Problems in Binder Design: A Nanobody on a Signal Peptidase Surface

The surface to be covered belongs to an S26 family signal peptidase from unclassified Vibrio, possibly only one domain of it. Enzymes of this family cut signal peptides from exported proteins. The binder is a nanobody, a single antibody domain that reaches its target mainly through three loops, CDR1, CDR2 and CDR3. Every structure here is a computed model, and whether a mutation helps or harms binding is likewise a prediction that no experiment has confirmed. Residues are numbered sequentially along each chain as shown.

Target sequence: ERGAVYAFQAKNMQPFYKDGTRMVKILTGMPGDKVEINDKWKITVNGDVVGEGLQLAGKLHLPESHFYGKTTLKENNYWFMGKSPFSFDSRYWGTGKNDQIIGRASPMF
Starting nanobody sequence: EVQLVESGGGLVQAGGSLRLSCVASGITSFYGILAWYRQPPGNERDWVATIISDRTIEADSVKGRFTVSRDNAKNTLYLQMNSLEPEDTATYYCWDMRREIWGQGTLVTVSS

Computed backbone of the complex, before any changes:
Amino acid sequence: ERGAVYAFQAKNMQPFYKDGTRMVKILTGMPGDKVEINDKWKITVNGDVVGEGLQLAGKLHLPESHFYGKTTLKENNYWFMGKSPFSFDSRYWGTGKNDQIIGRASPMF
Amino acid sequence: EVQLVESGGGLVQAGGSLRLSCVASGITSFYGILAWYRQPPGNERDWVATIISDRTIEADSVKGRFTVSRDNAKNTLYLQMNSLEPEDTATYYCWDMRREIWGQGTLVTVSS
């Protein structure tokens, strides 16, 4: 469900995370959705802003323009975002897959 | 469409060296978070090494023996493997994290 918080397992994200490391992020994009990261650092899904900023680009020693682009999510591809401006999420590593999703996470409180 | 093609695998004696290459096509710049993984026969794929811009990080099992590097002019990622051991036998894959692209793999066999 879009906008819901999910727990999922990292896969192929070394050295940042070992495989199987549990993460909690917001599912913001589903198969068929159009995702864009633009030169004003907005991350949009079907035109709606779901995040802003590429603050980790500098820490990765990568230009922000490396991450700009438009894509339509393929089958089995989901877009995950954190609320923190320093979240290491889909803007940097791409999509999560069905087999990485553990389930809905209850919000704290 | 971006494609990654590994090469340089083969049969080598223990203690020997090999250099693997991963050539990217369909792009003008092969840059970002790039890695080598390997899959030993009958086992899961394991991380080997990552290069991010100008920084390299290697798995403990290969540190000091394997070196990852990149030649931007050739859109090529390299893995220099020295002091090879039979336990290094695997199919080696390159991985582009942001584009979510794997190469087809190249087999390395290390004989005792």

The covered surface has three parts. One is the target loop N12 to F16, which offers both exposed backbone and the greasy side chains of M13, P15 and F16. The second runs from L60 to F67 and mixes oily residues with two histidines, H61 and H66. The third is the stretch S90 to T95, where aromatic Y92 and W93 give way to small G94 and T95, with the positive charge of K97 close by. In the starting model, CDR2 lies over P15, F16 and H61, while CDR3 spans N12, F67 and the W93 to T95 stretch. In each problem a mutant is compared with the incumbent, the best design so far.

1. Problem: Binder residue E100, in CDR3, sits beside target G94, T95 and K97. Explain whether the E100T mutant gains or loses predicted affinity compared with the incumbent. Solution: Neither; E100T is predicted to bind about equally well, and the incumbent stays. E100 packs on G94 and T95, hydrogen-bonds to T95 and forms a salt bridge with K97. T100 keeps only the hydrogen bond to the T95 backbone. The salt bridge therefore seems to contribute little in the model, perhaps because such a charge pair is exposed to water.

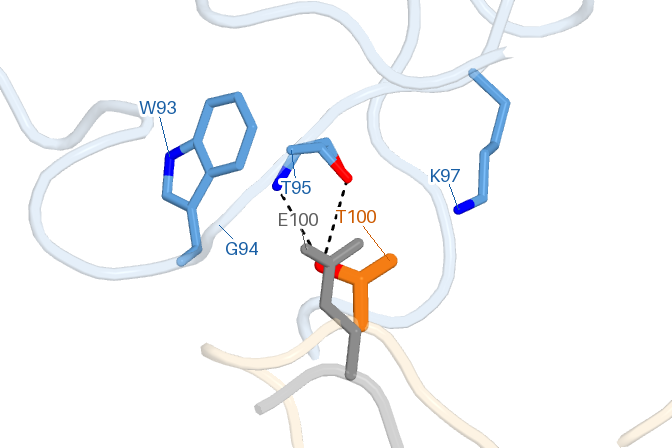
Close-up of E100T, with the old side chain in gray, the new one in orange and target residues W93, G94, T95 and K97 in blue. These views use one predicted model apiece and draw its polar contacts as dashes; a bond that most other predictions lack is treated as absent in the text.

2. Problem: The same binder position now receives the opposite charge. Briefly: E100K and predicted binding? Solution: Improves it, plainly; E100K is carried forward in the new incumbent. The salt bridge with target K97 is gone, but K100 still packs on G94 and T95, and its side chain hydrogen-bonds to the backbone of both W93 and T95. The likely reason is that a long, polar side chain serves this exposed backbone well, enough to outweigh placing a positive charge near K97.

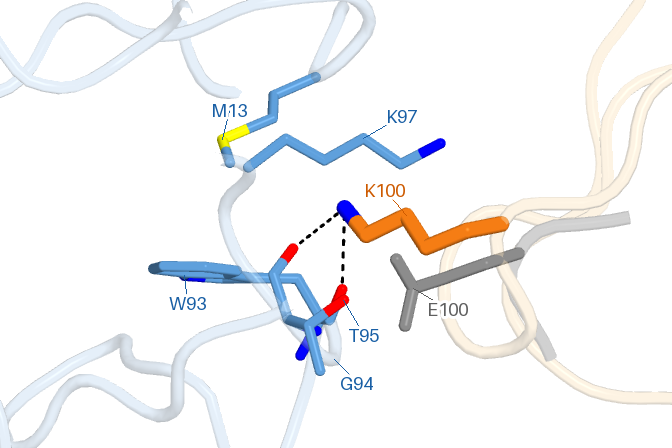
Close-up of E100K beside target residues M13, W93, G94, T95 and K97.

3. Problem: Three binder residues turn aliphatic together: Y31L in CDR1, R55L in CDR2 and K100I in CDR3. I need a binder predicted to be at least as good as the incumbent. Does this mutant clear that bar? Solution: No, it falls far short in the prediction, and the incumbent stays. Y31 packs on target L62 and H66, whereas L31 only grazes H66. L55 still packs on H61, as R55 does. I100 loses both backbone hydrogen bonds and most of its contact, and the unchanged R98 no longer packs on F67. An isoleucine side chain cannot hydrogen-bond, which may explain part of the loss, but the three mutations are not separated.

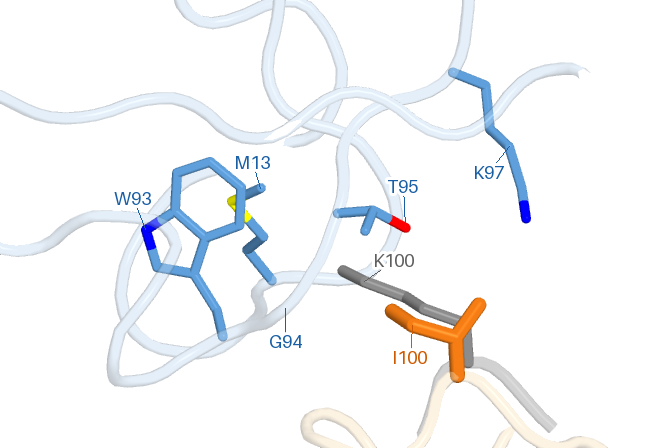
Close-up of K100I beside target residues M13, W93, G94, T95 and K97.

4. Problem: Binder residue I57, in CDR2, packs on target P15. Explain whether the I57F mutant gains or loses predicted affinity. Solution: It loses affinity, by a large predicted margin, and the incumbent stays. The model settles on no reliable placement for this mutant, so the contacts of F57 cannot be read. A plausible inference is that the aromatic ring is too large for the space that isoleucine fills against P15.

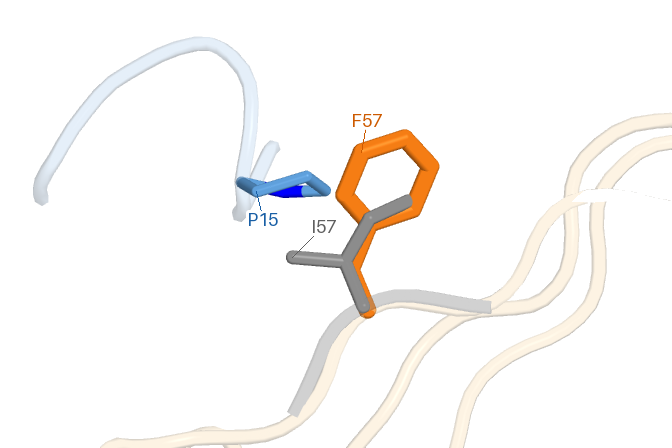
Close-up of I57F, with the mutant laid onto the earlier design's pose near target residue P15.

5. Problem: Binder residue R98, in CDR3, reaches toward target F67, R91 and Y92. Briefly: R98T and predicted binding? Solution: Impairs it severely; the incumbent stays. The R98 side chain hydrogen-bonds to the backbone of F67 and R91 and packs on F67 and Y92. With T98 the model gives no trustworthy pose, so no replacement contacts can be named. Threonine is short and uncharged, and probably cannot span the same group of partners.

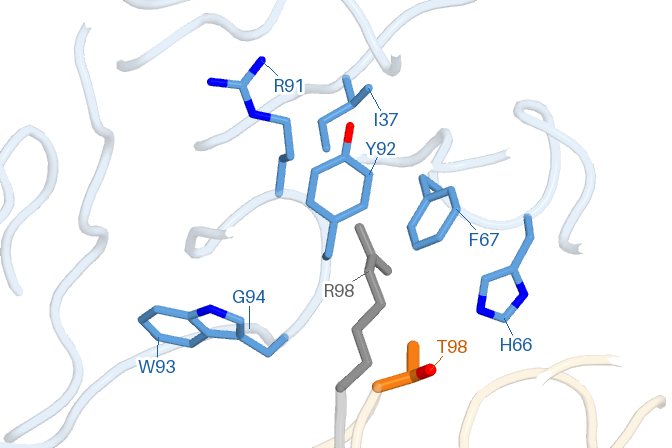
Close-up of R98T, with the mutant laid onto the earlier design's pose near target residues I37, H66, F67, R91, Y92, W93 and G94.

6. Problem: Y31N in CDR1 is combined with S53A and I57F in CDR2. I need a binder predicted to match the incumbent or better. Does this mutant clear that bar? Solution: No, it is predicted to be far worse, and the incumbent stays. The whole nanobody sits differently on the target. N31 leaves L62 and H66 to pack on and hydrogen-bond with target D19. A53 loses the side-chain hydrogen bond that S53 makes to the H61 backbone, and its own backbone bonds to that of N12. F57 moves from P15 to L62, H66 and F67. I57F alone is also predicted to be harmful, so it may contribute, but the shares of the other two remain unknown.

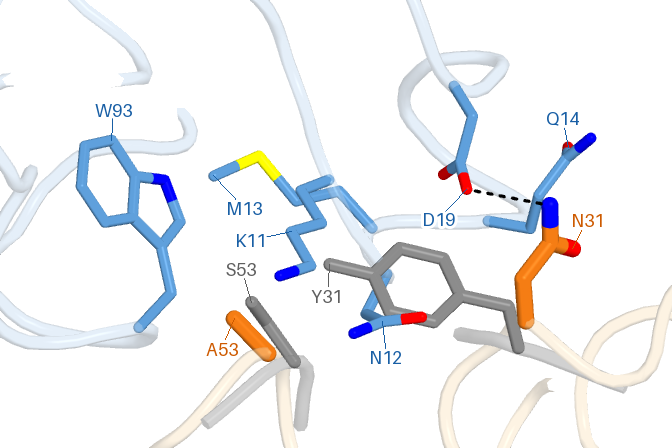
Close-up of Y31N and S53A, with the old binder laid onto the new pose near target residues K11, N12, M13, Q14, D19 and W93.

7. Problem: Three CDR2 residues change at once: T50I, S53Q and R55S. Explain whether this mutant gains or loses predicted affinity. Solution: It loses a great deal, and the incumbent stays. In the incumbent, T50 hydrogen-bonds to the backbone of target Q14 and packs on P15, S53 hydrogen-bonds to the backbone of H61, and R55 packs on H61. The mutant has no dependable pose, so its own contacts are unknown. I50 cannot hydrogen-bond through its side chain, which may matter, but the trial does not separate it from the other two.

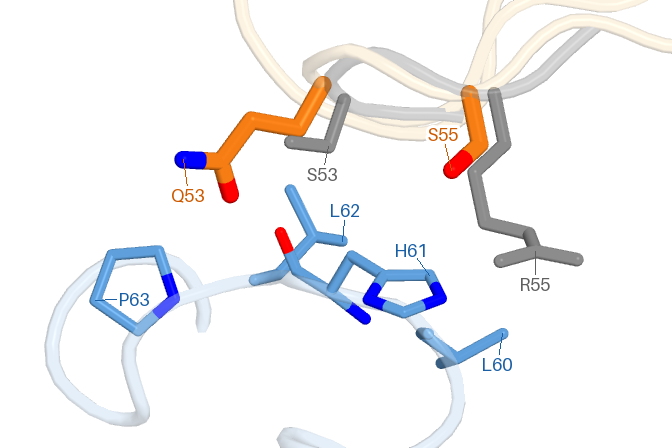
Close-up of S53Q and R55S near target residues L60, H61, L62 and P63.

8. Problem: CDR1 takes Y31N and G32H, while CDR3 takes W95T. Briefly: this triple mutant and predicted binding? Solution: Impairs it badly; the incumbent stays. N31 keeps H66 but loses L62, and H32 makes no more than the slight contact G32 made. The clearest change is at W95, which packs on target N12 and hydrogen-bonds to its backbone, while T95 of the binder holds no lasting contact. Losing that large aromatic side chain is a reasonable suspect, though not an isolated one.

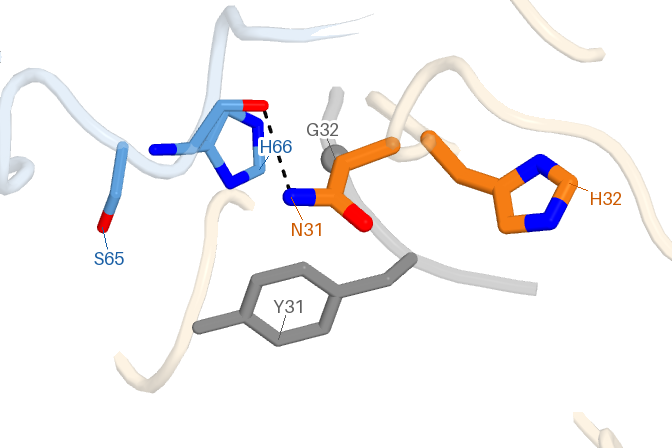
Close-up of Y31N and G32H, with the old binder laid onto the new pose near target residues S65 and H66.

9. Problem: Binder residue I52, in CDR2, packs on target F16, L60 and L62. I need a binder predicted to equal the incumbent at least. Does the I52D mutant clear that bar? Solution: No, it falls far short in the prediction, and the incumbent stays. D52 only brushes L60 and H61, and the packing on F16 and L62 disappears. The inference is simple: a charged carboxylate is a poor match for a greasy patch that favors an oily side chain.

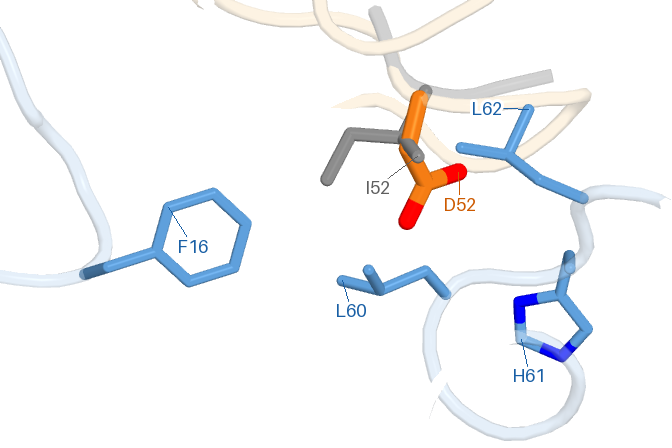
Close-up of I52D near target residues F16, L60, H61 and L62.

10. Problem: Binder residue D54, in CDR2, hydrogen-bonds to target H61. Explain whether the D54S mutant gains or loses predicted affinity. Solution: Neither; the prediction is about the same, and the incumbent stays. S54 makes no stable contact with the target, so the hydrogen bond is lost at no visible cost. It was probably a weak contributor, with S53 and R55 still covering H61.

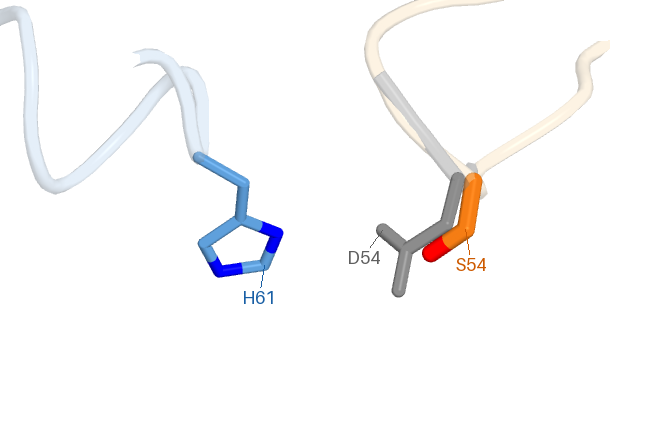
Close-up of D54S near target residue H61.

11. Problem: I33V in CDR1 joins I52M in CDR2 and K100D in CDR3. Briefly: this mutant and predicted binding? Solution: Impairs it greatly; the incumbent stays. I33 packs on target F16, I52 packs on F16, L60 and L62, and K100 hydrogen-bonds to the backbone of W93 and T95. The mutant has no reliable pose, so what replaces these contacts is unknown. The contacts cannot say which mutation does the damage.

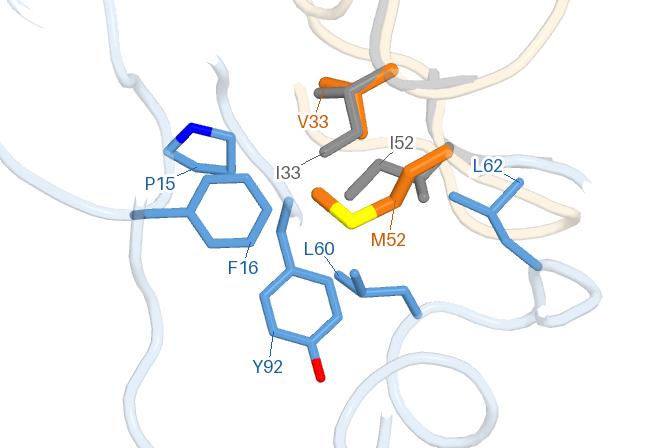
Close-up of I33V and I52M, with the mutant laid onto the earlier design's pose near target residues P15, F16, L60, L62 and Y92.

12. Problem: S53W and R55I in CDR2 are paired with K100R in CDR3. I need a binder predicted to hold the incumbent's level. Does this mutant clear that bar? Solution: No, it is predicted to be far worse, and the incumbent stays. R100 looks well placed, with side-chain hydrogen bonds to the backbone of target K11, W93 and T95. I55 still packs on H61. W53, however, trades the hydrogen bond to the H61 backbone for packing on L62 and P63, and the unchanged R98 loses its bond to the R91 backbone. The bulk of tryptophan may disturb the fit, but this remains a suspicion.

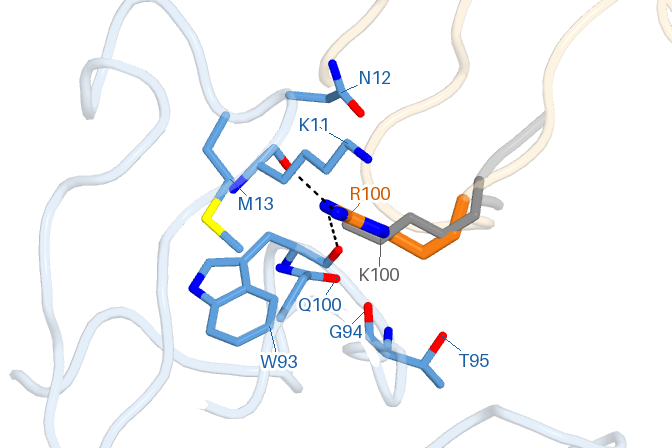
Close-up of K100R near target residues K11, N12, M13, W93, G94, T95 and Q100.

13. Problem: Position 57 of the binder, against target P15, is now trimmed rather than enlarged. Explain whether the I57V mutant gains or loses predicted affinity. Solution: Neither; affinity is predicted to be about the same, and the incumbent stays. V57 packs on P15 just as I57 does. Elsewhere Y37 stops packing on Q14 and I52 stops packing on L62, without apparent penalty. Valine is likely small and oily enough to do the same job.

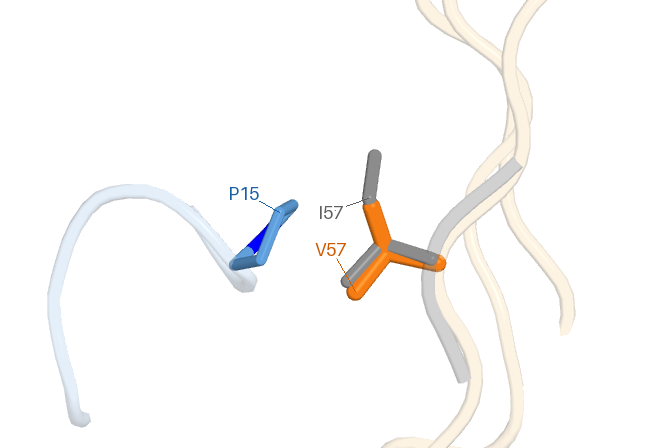
Close-up of I57V near target residue P15.

14. Problem: Binder residue Y31, in CDR1, packs on target L62 and H66. Briefly: Y31I and predicted binding? Solution: No real effect; the incumbent stays. I31 keeps H66 and exchanges L62 for P63. The contact here seems to be mainly hydrophobic, so neither the ring nor the hydroxyl appears essential.

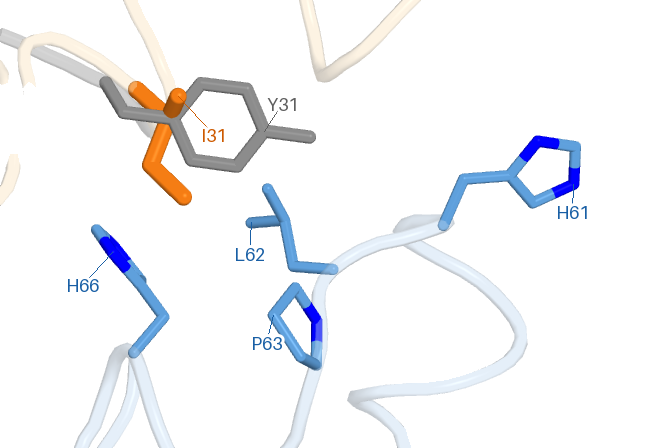
Close-up of Y31I near target residues H61, L62, P63 and H66.

15. Problem: Y31F in CDR1, I57V in CDR2 and M97L in CDR3 are made together. I need a binder predicted to be no worse than the incumbent. Does this mutant clear that bar? Solution: Yes, and it plainly surpasses it in the prediction; all three mutations are carried forward in the new incumbent. F31 packs on target L62 and H66 and adds P63. V57 keeps P15, and L97 keeps M13, F16 and W93, the same residues M97 touches. I57V alone is predicted to be neutral, so the gain probably needs Y31F, M97L or the combination. The contacts, nearly unchanged, do not settle which.

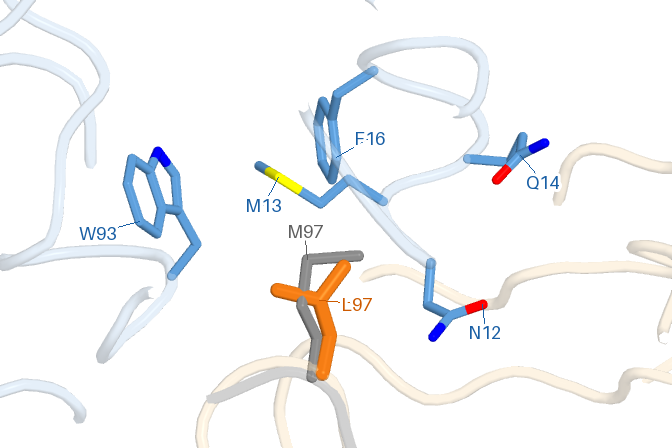
Close-up of M97L near target residues N12, M13, Q14, F16 and W93.

16. Problem: S53T and V57P in CDR2 are combined with R98H in CDR3. Explain whether this mutant gains or loses predicted affinity. Solution: It loses affinity, again by a large predicted margin, and the incumbent stays. T53 keeps the hydrogen bond to the target's H61 backbone but drops L62, and P57 still packs on P15. H98 keeps F67 packing and the bond to the Y92 backbone, but loses those to the backbone of F67 and R91. R55 also lets go of H61. The shorter histidine probably cannot replace arginine's reach, which agrees with the poor prediction for R98T, though the three mutations are not separated here.

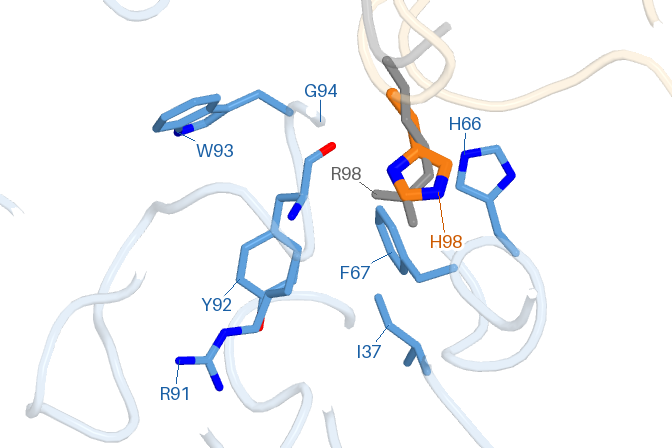
Close-up of R98H near target residues I37, H66, F67, R91, Y92, W93 and G94.

The overall best is thus the mutant from problem 15. It differs from the starting design by Y31F, I57V, M97L and E100K, and is predicted to bind far better than that design.

Final nanobody sequence: EVQLVESGGGLVQAGGSLRLSCVASGITSFFGILAWYRQPPGNERDWVATIISDRTVEADSVKGRFTVSRDNAKNTLYLQMNSLEPEDTATYYCWDLRRKIWGQGTLVTVSS

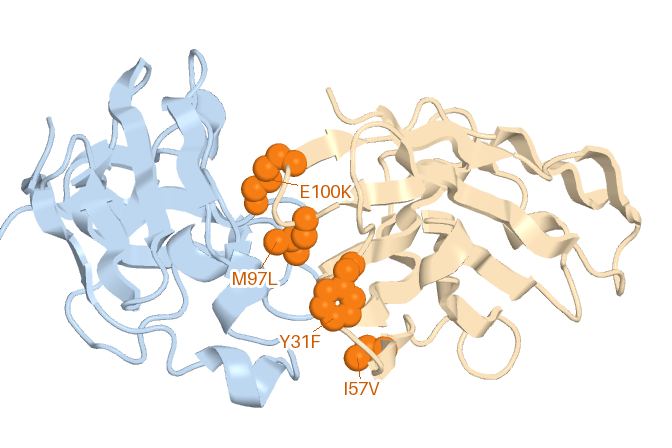
The whole final complex, with the target in pale blue, the binder in pale orange and the side chains that differ from the start as orange spheres.

What does this target want from a binder? The predictions favor an oily side chain at position 52, over target F16 and L60, and warn against a charge there. At position 57, against P15, they favor a compact aliphatic residue, valine or isoleucine, and disfavor phenylalanine. At position 98 they favor arginine, whose side chain reaches the backbone of F67, R91 and Y92; threonine fails alone, and histidine fails in company. At position 100, lysine is preferred to glutamate or threonine, apparently for its hydrogen bonding near W93 and T95.

Position 31 accepts tyrosine or isoleucine equally, and phenylalanine appears in the best design; asparagine appears only in failing combinations. Position 97 suits an oily residue, methionine or leucine. Position 54 seems free to vary. T50, S53, R55 and W95 make sensible polar or packing contacts, and every combination that alters them is predicted to do badly, but none is tested alone. Keeping them is prudent rather than proven.